Designing a nanobody against a putative uroporphyrin-III C-methyltransferase

A tryptophan on a beta strand is the landmark of this site on the target, a putative uroporphyrin-III C-methyltransferase from Gammaproteobacteria. Acidic residues precede it, a lysine follows closely, and a neighbouring helix offers both nonpolar and charged side chains. All structures and binding effects described here are computational estimates, and only experiments could confirm them.

Target sequence: MIVCKRVYEDKDGYNEGYRVLVDKLWPRGVKKADFHYDEWNKAVAPSTELRKWFHETEDFAEFTQRYNKELEASPENWQSLLAIAKEKSLVLLYSGKDEQHNNAVVLKNFLEHRLSEIK

Starting nanobody: QVQLVESGGGLVQAGGSLRLSCAASGFTFSSNNMHWYRQAPGKEREWVAAILAKGNSTHYADSVKGRFTISRDNAKNTVYLQMNSLKPEDTAVYYCNVNINDEDEDADTYWGQGTQVTVSA

Structure prediction before any mutation:
Amino acid sequence: MIVCKRVYEDKDGYNEGYRVLVDKLWPRGVKKADFHYDEWNKAVAPSTELRKWFHETEDFAEFTQRYNKELEASPENWQSLLAIAKEKSLVLLYSGKDEQHNNAVVLKNFLEHRLSEIK
Amino acid sequence: QVQLVESGGGLVQAGGSLRLSCAASGFTFSSNNMHWYRQAPGKEREWVAAILAKGNSTHYADSVKGRFTISRDNAKNTVYLQMNSLKPEDTAVYYCNVNINDEDEDADTYWGQGTQVTVSA
Repeated sequence: MIVCKRVYEDKDGYNEGYRVLVDKLWPRGVKKADFHYDEWNKAVAPSTELRKWFHETEDFAEFTQRYNKELEASPENWQSLLAIAKEKSLVLLYSGKDEQHNNAVVLKNFLEHRLSEIK
Repeated sequence: QVQLVESGGGLVQAGGSLRLSCAASGFTFSSNNMHWYRQAPGKEREWVAAILAKGNSTHYADSVKGRFTISRDNAKNTVYLQMNSLKPEDTAVYYCNVNINDEDEDADTYWGQGTQVTVSA
């Protein structure tokens, strides 16, 4: 079970499951001591180039294609997340304002597709 | 400067056991998840196991589940991989890995130089 949660909408921070921040940059205004997370996985986040490109263009369809290609090229960055998702809820934490068009949504769909292929 | 140094590899017959160690330095070991990867000749590097900093929960690739055990000793800054019931297909260079969560913009992924494990029939 994989869910996306925006860092700023998750103030209590005590959800069950494995909580991973999947942004390249630490969320502005959030102190590490005040934020409950199990992992900050910068390596699984979109590359700096892709993140900046998406911020400028806002083309989510093309962002989705490019980010999927980055994920396919580096399975070492997400194989552990896939293994964890088989055993417990995986919570993908992100900071962007658009809750429907962000990197965590793309990663969630990518991992869910991989889980369905394991059969 | 982050350093990961693997040891404990060697030649072993099928059905045998080996214990790998990875000595870590240059970062706060107890706050970081640790991973083992392996790469067989002519194949892509594959993930083997992880041990999480919080709760010390462990996770394994299906190919090694039930045979391999990852553990850590935070006092010694060392992660271990106990490998039992070894098969020839486990032959690979085994790498220790950490993703260090810095304020840097780039991913801070570090690898050891690896230790060779060879399992003979």

Residues are numbered sequentially along each chain, not by an antibody scheme. In the starting model, the binder's acidic CDR3 loop lies against that tryptophan, target W40, and the nearby K42. Binder N33 and L52 meet target Y18, while the framework and binder H59 cover the helical stretch from target E76 to E87. Each mutant is compared with the parent sequence, meaning the best design up to that point.

The first mutant pairs L52->M in CDR2 with N101->V in CDR3, and predicted affinity decreases. In the parent sequence, L52 rests against target Y18, while N101 lies on target W40 and hydrogen bonds to its backbone. A valine side chain cannot hydrogen bond, which may matter, but the mutant has no reliable binding geometry and the two mutations cannot be judged separately.

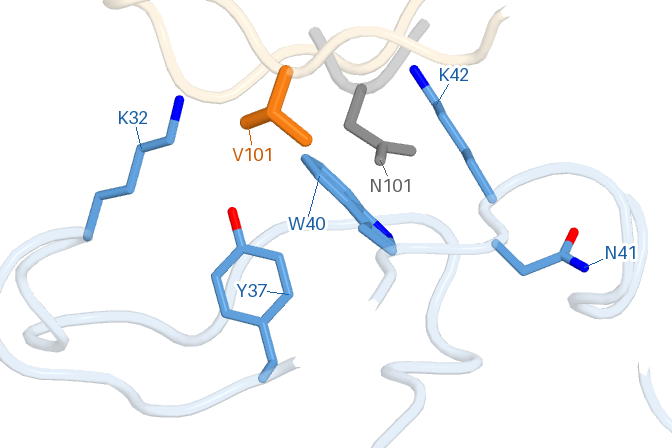
N101->V is shown with target K32, Y37, W40, N41 and K42, with the old side chain gray, the new one orange and target residues blue. Each close-up shows one of several predicted models, with close polar atoms joined by dashes; the text goes by what most predictions agree on, which may be fewer bonds.

Combining N101->W with E103->M, both in CDR3, is predicted to diminish binding. Binder E103 only grazes target W40 and K42, whereas N101 is hydrogen bonded to W40. With both replaced, the complex cannot be modelled with confidence. Large hydrophobic groups may suit this polar loop poorly, though either mutation could be responsible.

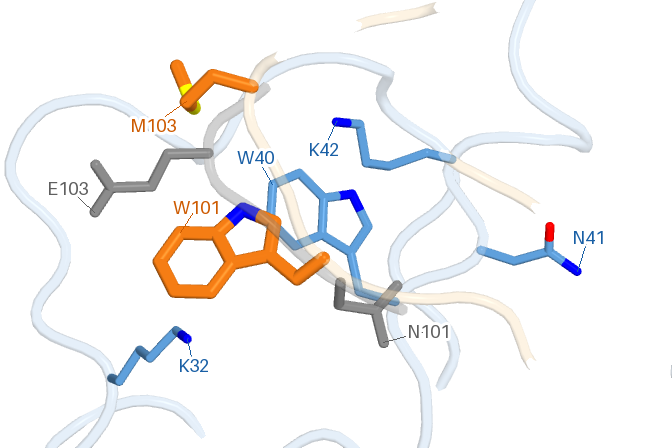
N101->W and E103->M appear beside target K32, W40, N41 and K42.

With D102->S and E105->G in CDR3, predicted affinity increases. The backbone hydrogen bond from position 102 switches from target K42 to K32. Binder E105 leans on target L25, whereas the glycine just brushes W40 and K42. Less crowded negative charge and a more flexible backbone may let the loop settle differently, but neither mutation can take the credit alone. Both enter the parent sequence.

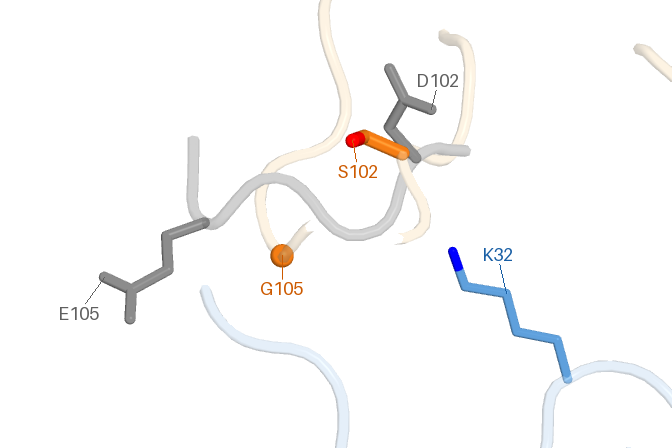
D102->S and E105->G are shown with target K32, the old binder laid onto the new pose.

K54->L in CDR2, together with N101->L, is expected to reduce affinity sharply. Binder K54 has only a glancing contact with target H36, and N101 still lies against target W40, now without its hydrogen bond. The mutant finds no convincing placement. A nonpolar residue at 101 is again a suspect, although the lost lysine could also contribute.

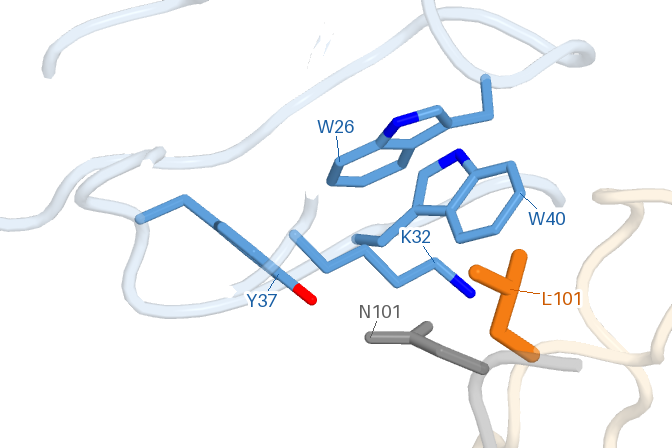
N101->L is overlaid on the earlier design's pose, near target W26, K32, Y37 and W40.

On its own, L52->I in CDR2 is predicted to be tolerated, with essentially no change in binding. Isoleucine sits against target Y18 as leucine does. The binder shifts, so that its S102 gains a backbone hydrogen bond to target K42, A107 reaches target A43, and W111 meets target E76. These added contacts bring no net benefit, and the parent sequence keeps leucine.

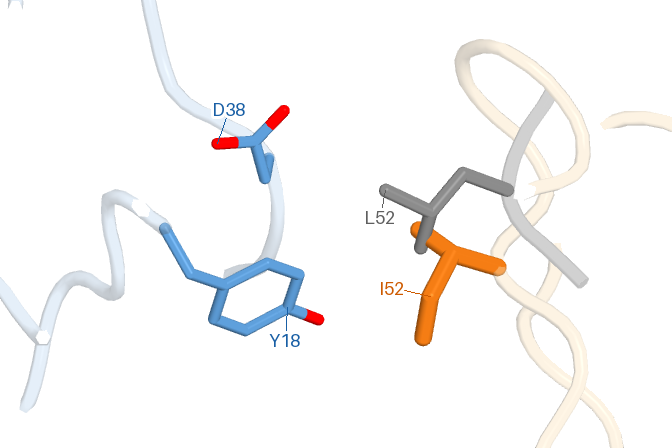
L52->I is shown next to target Y18 and D38.

Predicted affinity decreases with A107->V in CDR3. The alanine methyl group is tucked against target W40 and K42, and with valine there the binding geometry becomes uncertain. Extra hydrophobic surface beside a tryptophan is often useful, but here there is probably too little room for a branched side chain.

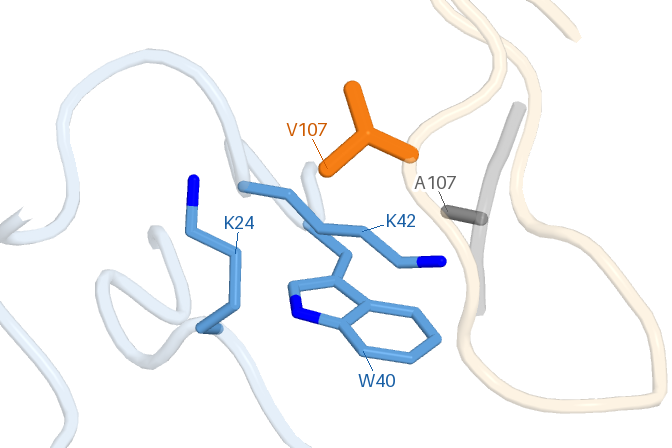
A107->V is shown among target K24, W40 and K42.

Next door in CDR3, D106->M is predicted to be severely damaging. The aspartate forms a salt bridge with target K42, and the methionine mutant yields no dependable complex. This mutation both removes a charge and adds a longer, nonpolar side chain, so it does not establish that the salt bridge itself is needed.

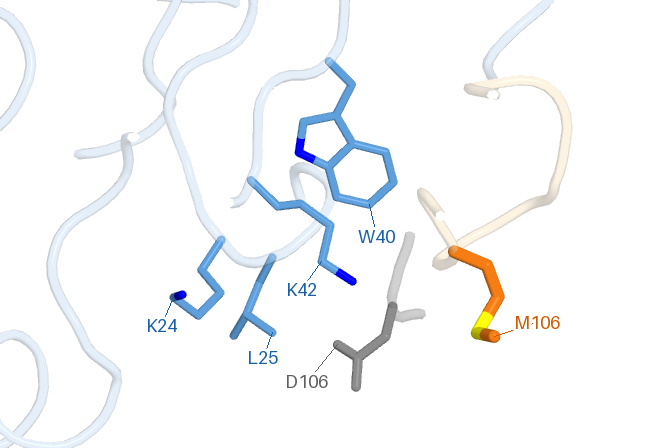
D106->M appears with target K24, L25, W40 and K42.

In CDR1, N33->D is expected to reduce affinity greatly. In the current parent sequence, N33 hydrogen bonds to the backbone of target D38, whereas the mutant cannot be placed reliably. Aspartate has nearly the same shape as asparagine but lacks its donor group, and it would bring negative charge close to target D38 and E39. Either effect could account for the loss.

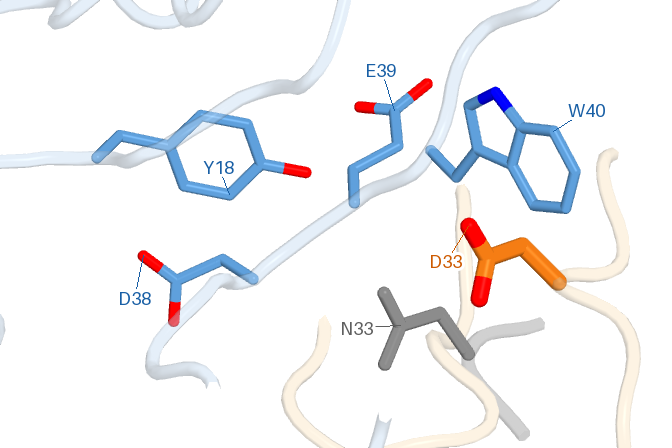
N33->D is shown facing target Y18, D38, E39 and W40.

The single mutation N101->Y is predicted to diminish binding markedly. Asparagine fits against target W40, and with tyrosine no well-defined complex emerges. This time the effect belongs to position 101 alone. An aromatic ring might in principle stack on the tryptophan, but it seems too bulky for this part of the loop.

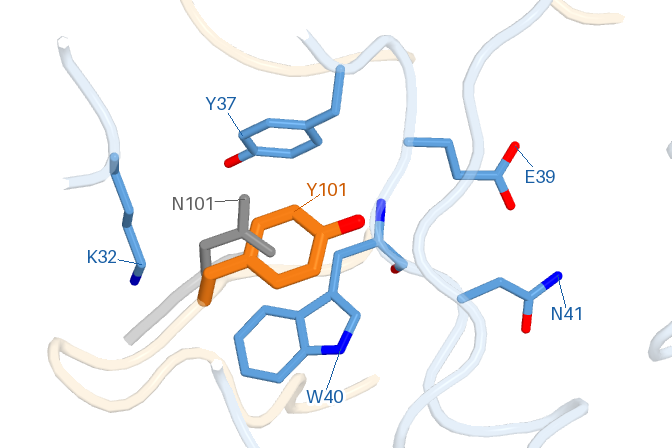
N101->Y is superimposed on the earlier design's pose, with target K32, Y37, E39, W40 and N41.

When N99->D and D106->E are made together in CDR3, predicted affinity decreases steeply. Binder N99 lightly touches target E39 and W40, and D106 pairs with target K42. Both mutations look conservative, yet the mutant has no trustworthy pose. A new carboxylate near E39 may be repelled, or the longer glutamate may fit badly at 106.

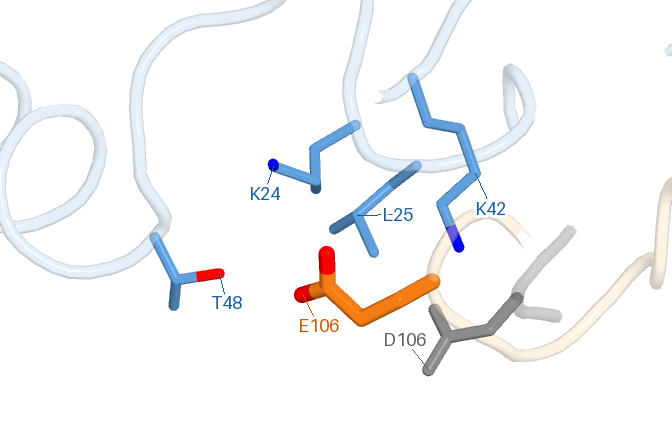
D106->E is laid onto the earlier design's pose, beside target K24, L25, K42 and T48.

N33->E in CDR1 is predicted to be highly damaging. The asparagine's hydrogen bond to the target D38 backbone has no identifiable replacement, since the binder's position becomes uncertain. Acids of both lengths have now fared badly here, which points toward charge or the missing donor more than reach.

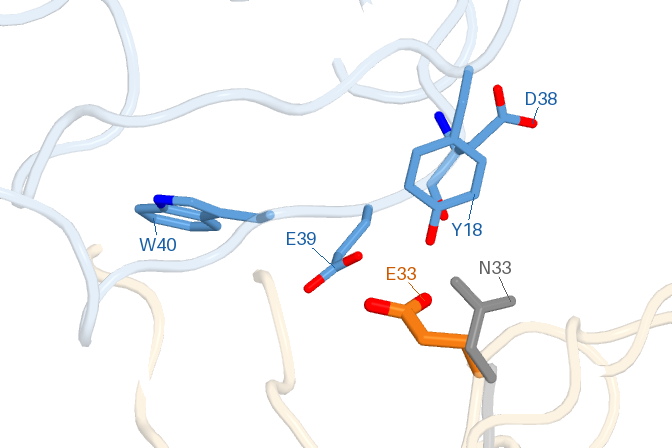
N33->E is drawn with target Y18, D38, E39 and W40.

With D106->S, predicted affinity stays about the same. The salt bridge to target K42 disappears, and serine makes only faint contact with that lysine. The ion pair therefore seems dispensable, as exposed ones often are, and the earlier trouble with methionine more likely reflects its size or hydrophobicity. The parent sequence retains aspartate.

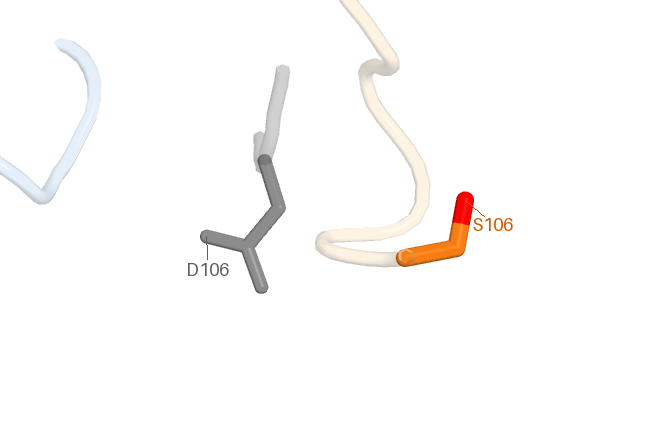
D106->S is shown with the old binder laid onto the new pose and no target residue close enough to draw.

A mutant carrying H35->K in CDR1 and N99->F in CDR3 is expected to reduce affinity substantially. Binder H35 has no consistent target contact, and N99 merely skims target E39 and W40, yet the mutant loses any clear binding mode. The contacts do not explain so large an effect, though a new charge or added bulk could disturb the binder's own loops.

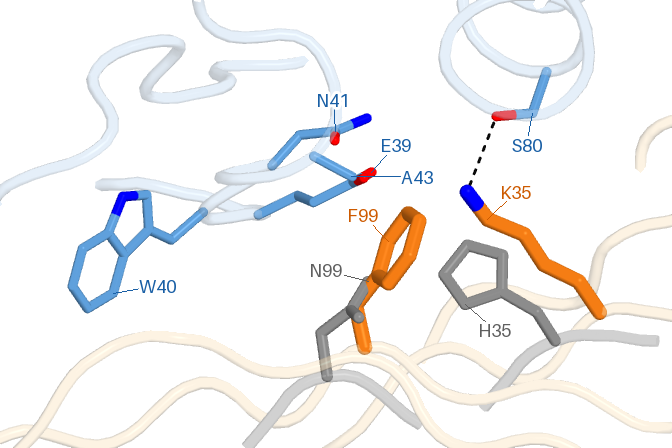
H35->K and N99->F appear with target E39, W40, N41, A43 and S80.

Back in CDR3, N101->D is predicted to boost binding. Where asparagine only lies against target W40, aspartate keeps that contact, nestles against target Y37 and hydrogen bonds to it, and adds a backbone hydrogen bond to target K32. A carboxylate is a good acceptor for a tyrosine hydroxyl, and the nearby lysine may favor its charge. Position 101 seems to suit a short polar side chain, and D101 is carried forward.

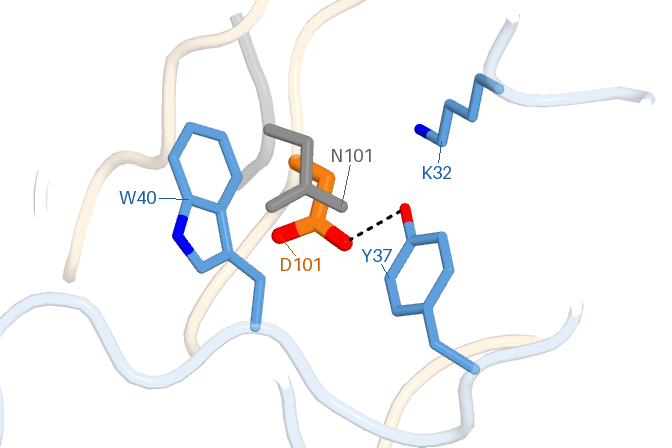
N101->D is shown with target K32, Y37 and W40.

A107->S is expected to enhance affinity. Serine lies against target W40 and K42 just as alanine does, and elsewhere binder S57 gains a hydrogen bond to target K88. The local contacts offer no clear reason for the gain. A hydroxyl may be small enough to fit while subtly adjusting how the binder sits. S107 joins the parent sequence.

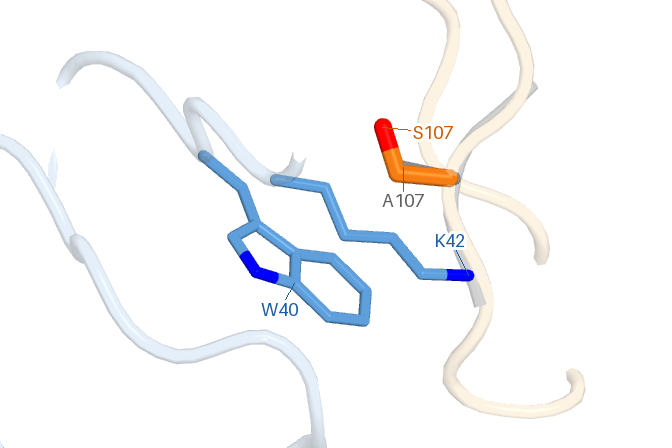
A107->S is shown beside target W40 and K42.

Together, H35->N in CDR1 and H59->E in CDR2 are predicted to diminish binding drastically. Binder H35 now just reaches target S80, while H59 lies across target I84 and E87 and hydrogen bonds to the latter. No credible complex is found for the mutant. Repulsion between the new glutamate and E87 is a plausible cause, but a contribution from position 35 cannot be excluded.

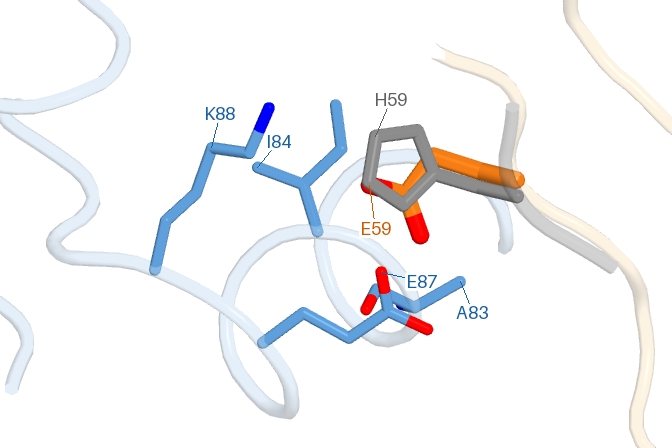
H59->E appears alongside target A83, I84, E87 and K88.

Predicted affinity decreases with S107->N. Asparagine stays against target W40 and K42 and even adds a backbone hydrogen bond to K42. However, the salt bridges from binder R45 to target E76 and from binder D106 to target K42 are lost. Since the latter seems dispensable, these losses may be symptoms of a poorer fit. As with valine, the side chain is probably too large.

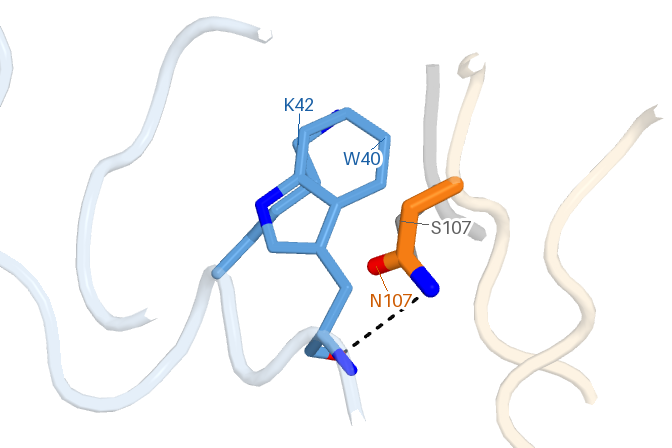
S107->N is drawn next to target W40 and K42.

In CDR2, G55->D is predicted to be advantageous. Glycine makes no lasting contact with the target, whereas aspartate forms a salt bridge with target K88. Elsewhere, binder N99 gains a hydrogen bond to the target W40 backbone, and binder R45 loses its pairing with target E76. The benefit plausibly comes from giving an unused position a charge that complements its neighbour, and the mutation is kept.

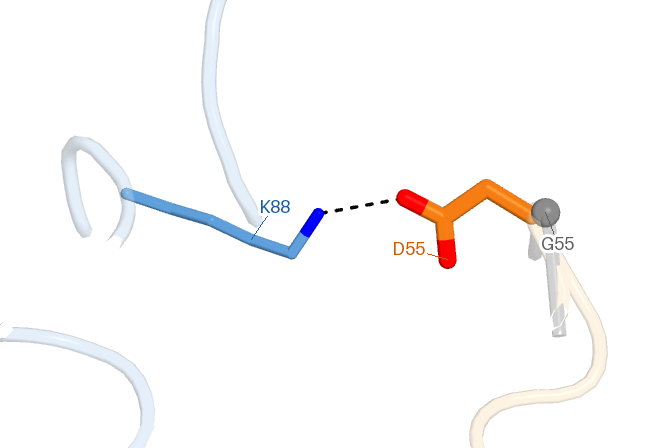
G55->D is shown with target K88.

The best design overall carries G55->D, N101->D, D102->S, E105->G and A107->S. Its predicted binding is far better than that of the starting nanobody, and its interface is modelled with confidence.

Final sequence: QVQLVESGGGLVQAGGSLRLSCAASGFTFSSNNMHWYRQAPGKEREWVAAILAKDNSTHYADSVKGRFTISRDNAKNTVYLQMNSLKPEDTAVYYCNVNIDSEDGDSDTYWGQGTQVTVSA

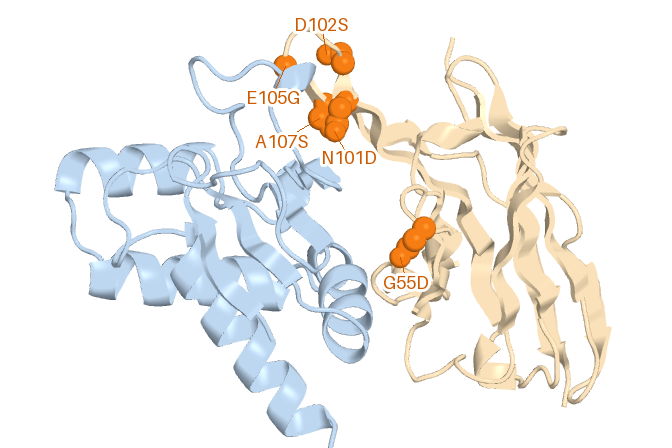
The whole final complex has the target in pale blue and the binder in pale orange, with side chains that differ from the start as orange spheres.

Around target W40, the predictions favor compact polar side chains in CDR3. Aspartate at binder position 101 engages target K32, Y37 and W40, serine at 107 fits against W40 and K42, and asparagine at 99 hydrogen bonds to the W40 backbone. Binder S102 and G105 are favored as a pair, and position 106 accepts aspartate or serine. At target Y18, the models prefer a neutral asparagine at binder position 33, with leucine or isoleucine at 52.

Along the helix, binder W47 covers target Q79, S80 and A83, binder Y37 meets target E76, and binder H59 lies over target I84, E87 and K88. Complementary charges complete the modelled interface: binder K54, D55, D62 and K65 pair with target D38, K88, K86 and E87 respectively, although only D55 is tested in isolation.

The predictions argue against acids at binder position 33, bulk at 101, methionine at 106 and side chains larger than serine at 107. Mutations at 35, 59 and 99 also warrant caution, though that evidence comes only from double mutants. On the whole, the models favor small, polar, well-placed side chains on this surface over added hydrophobic bulk.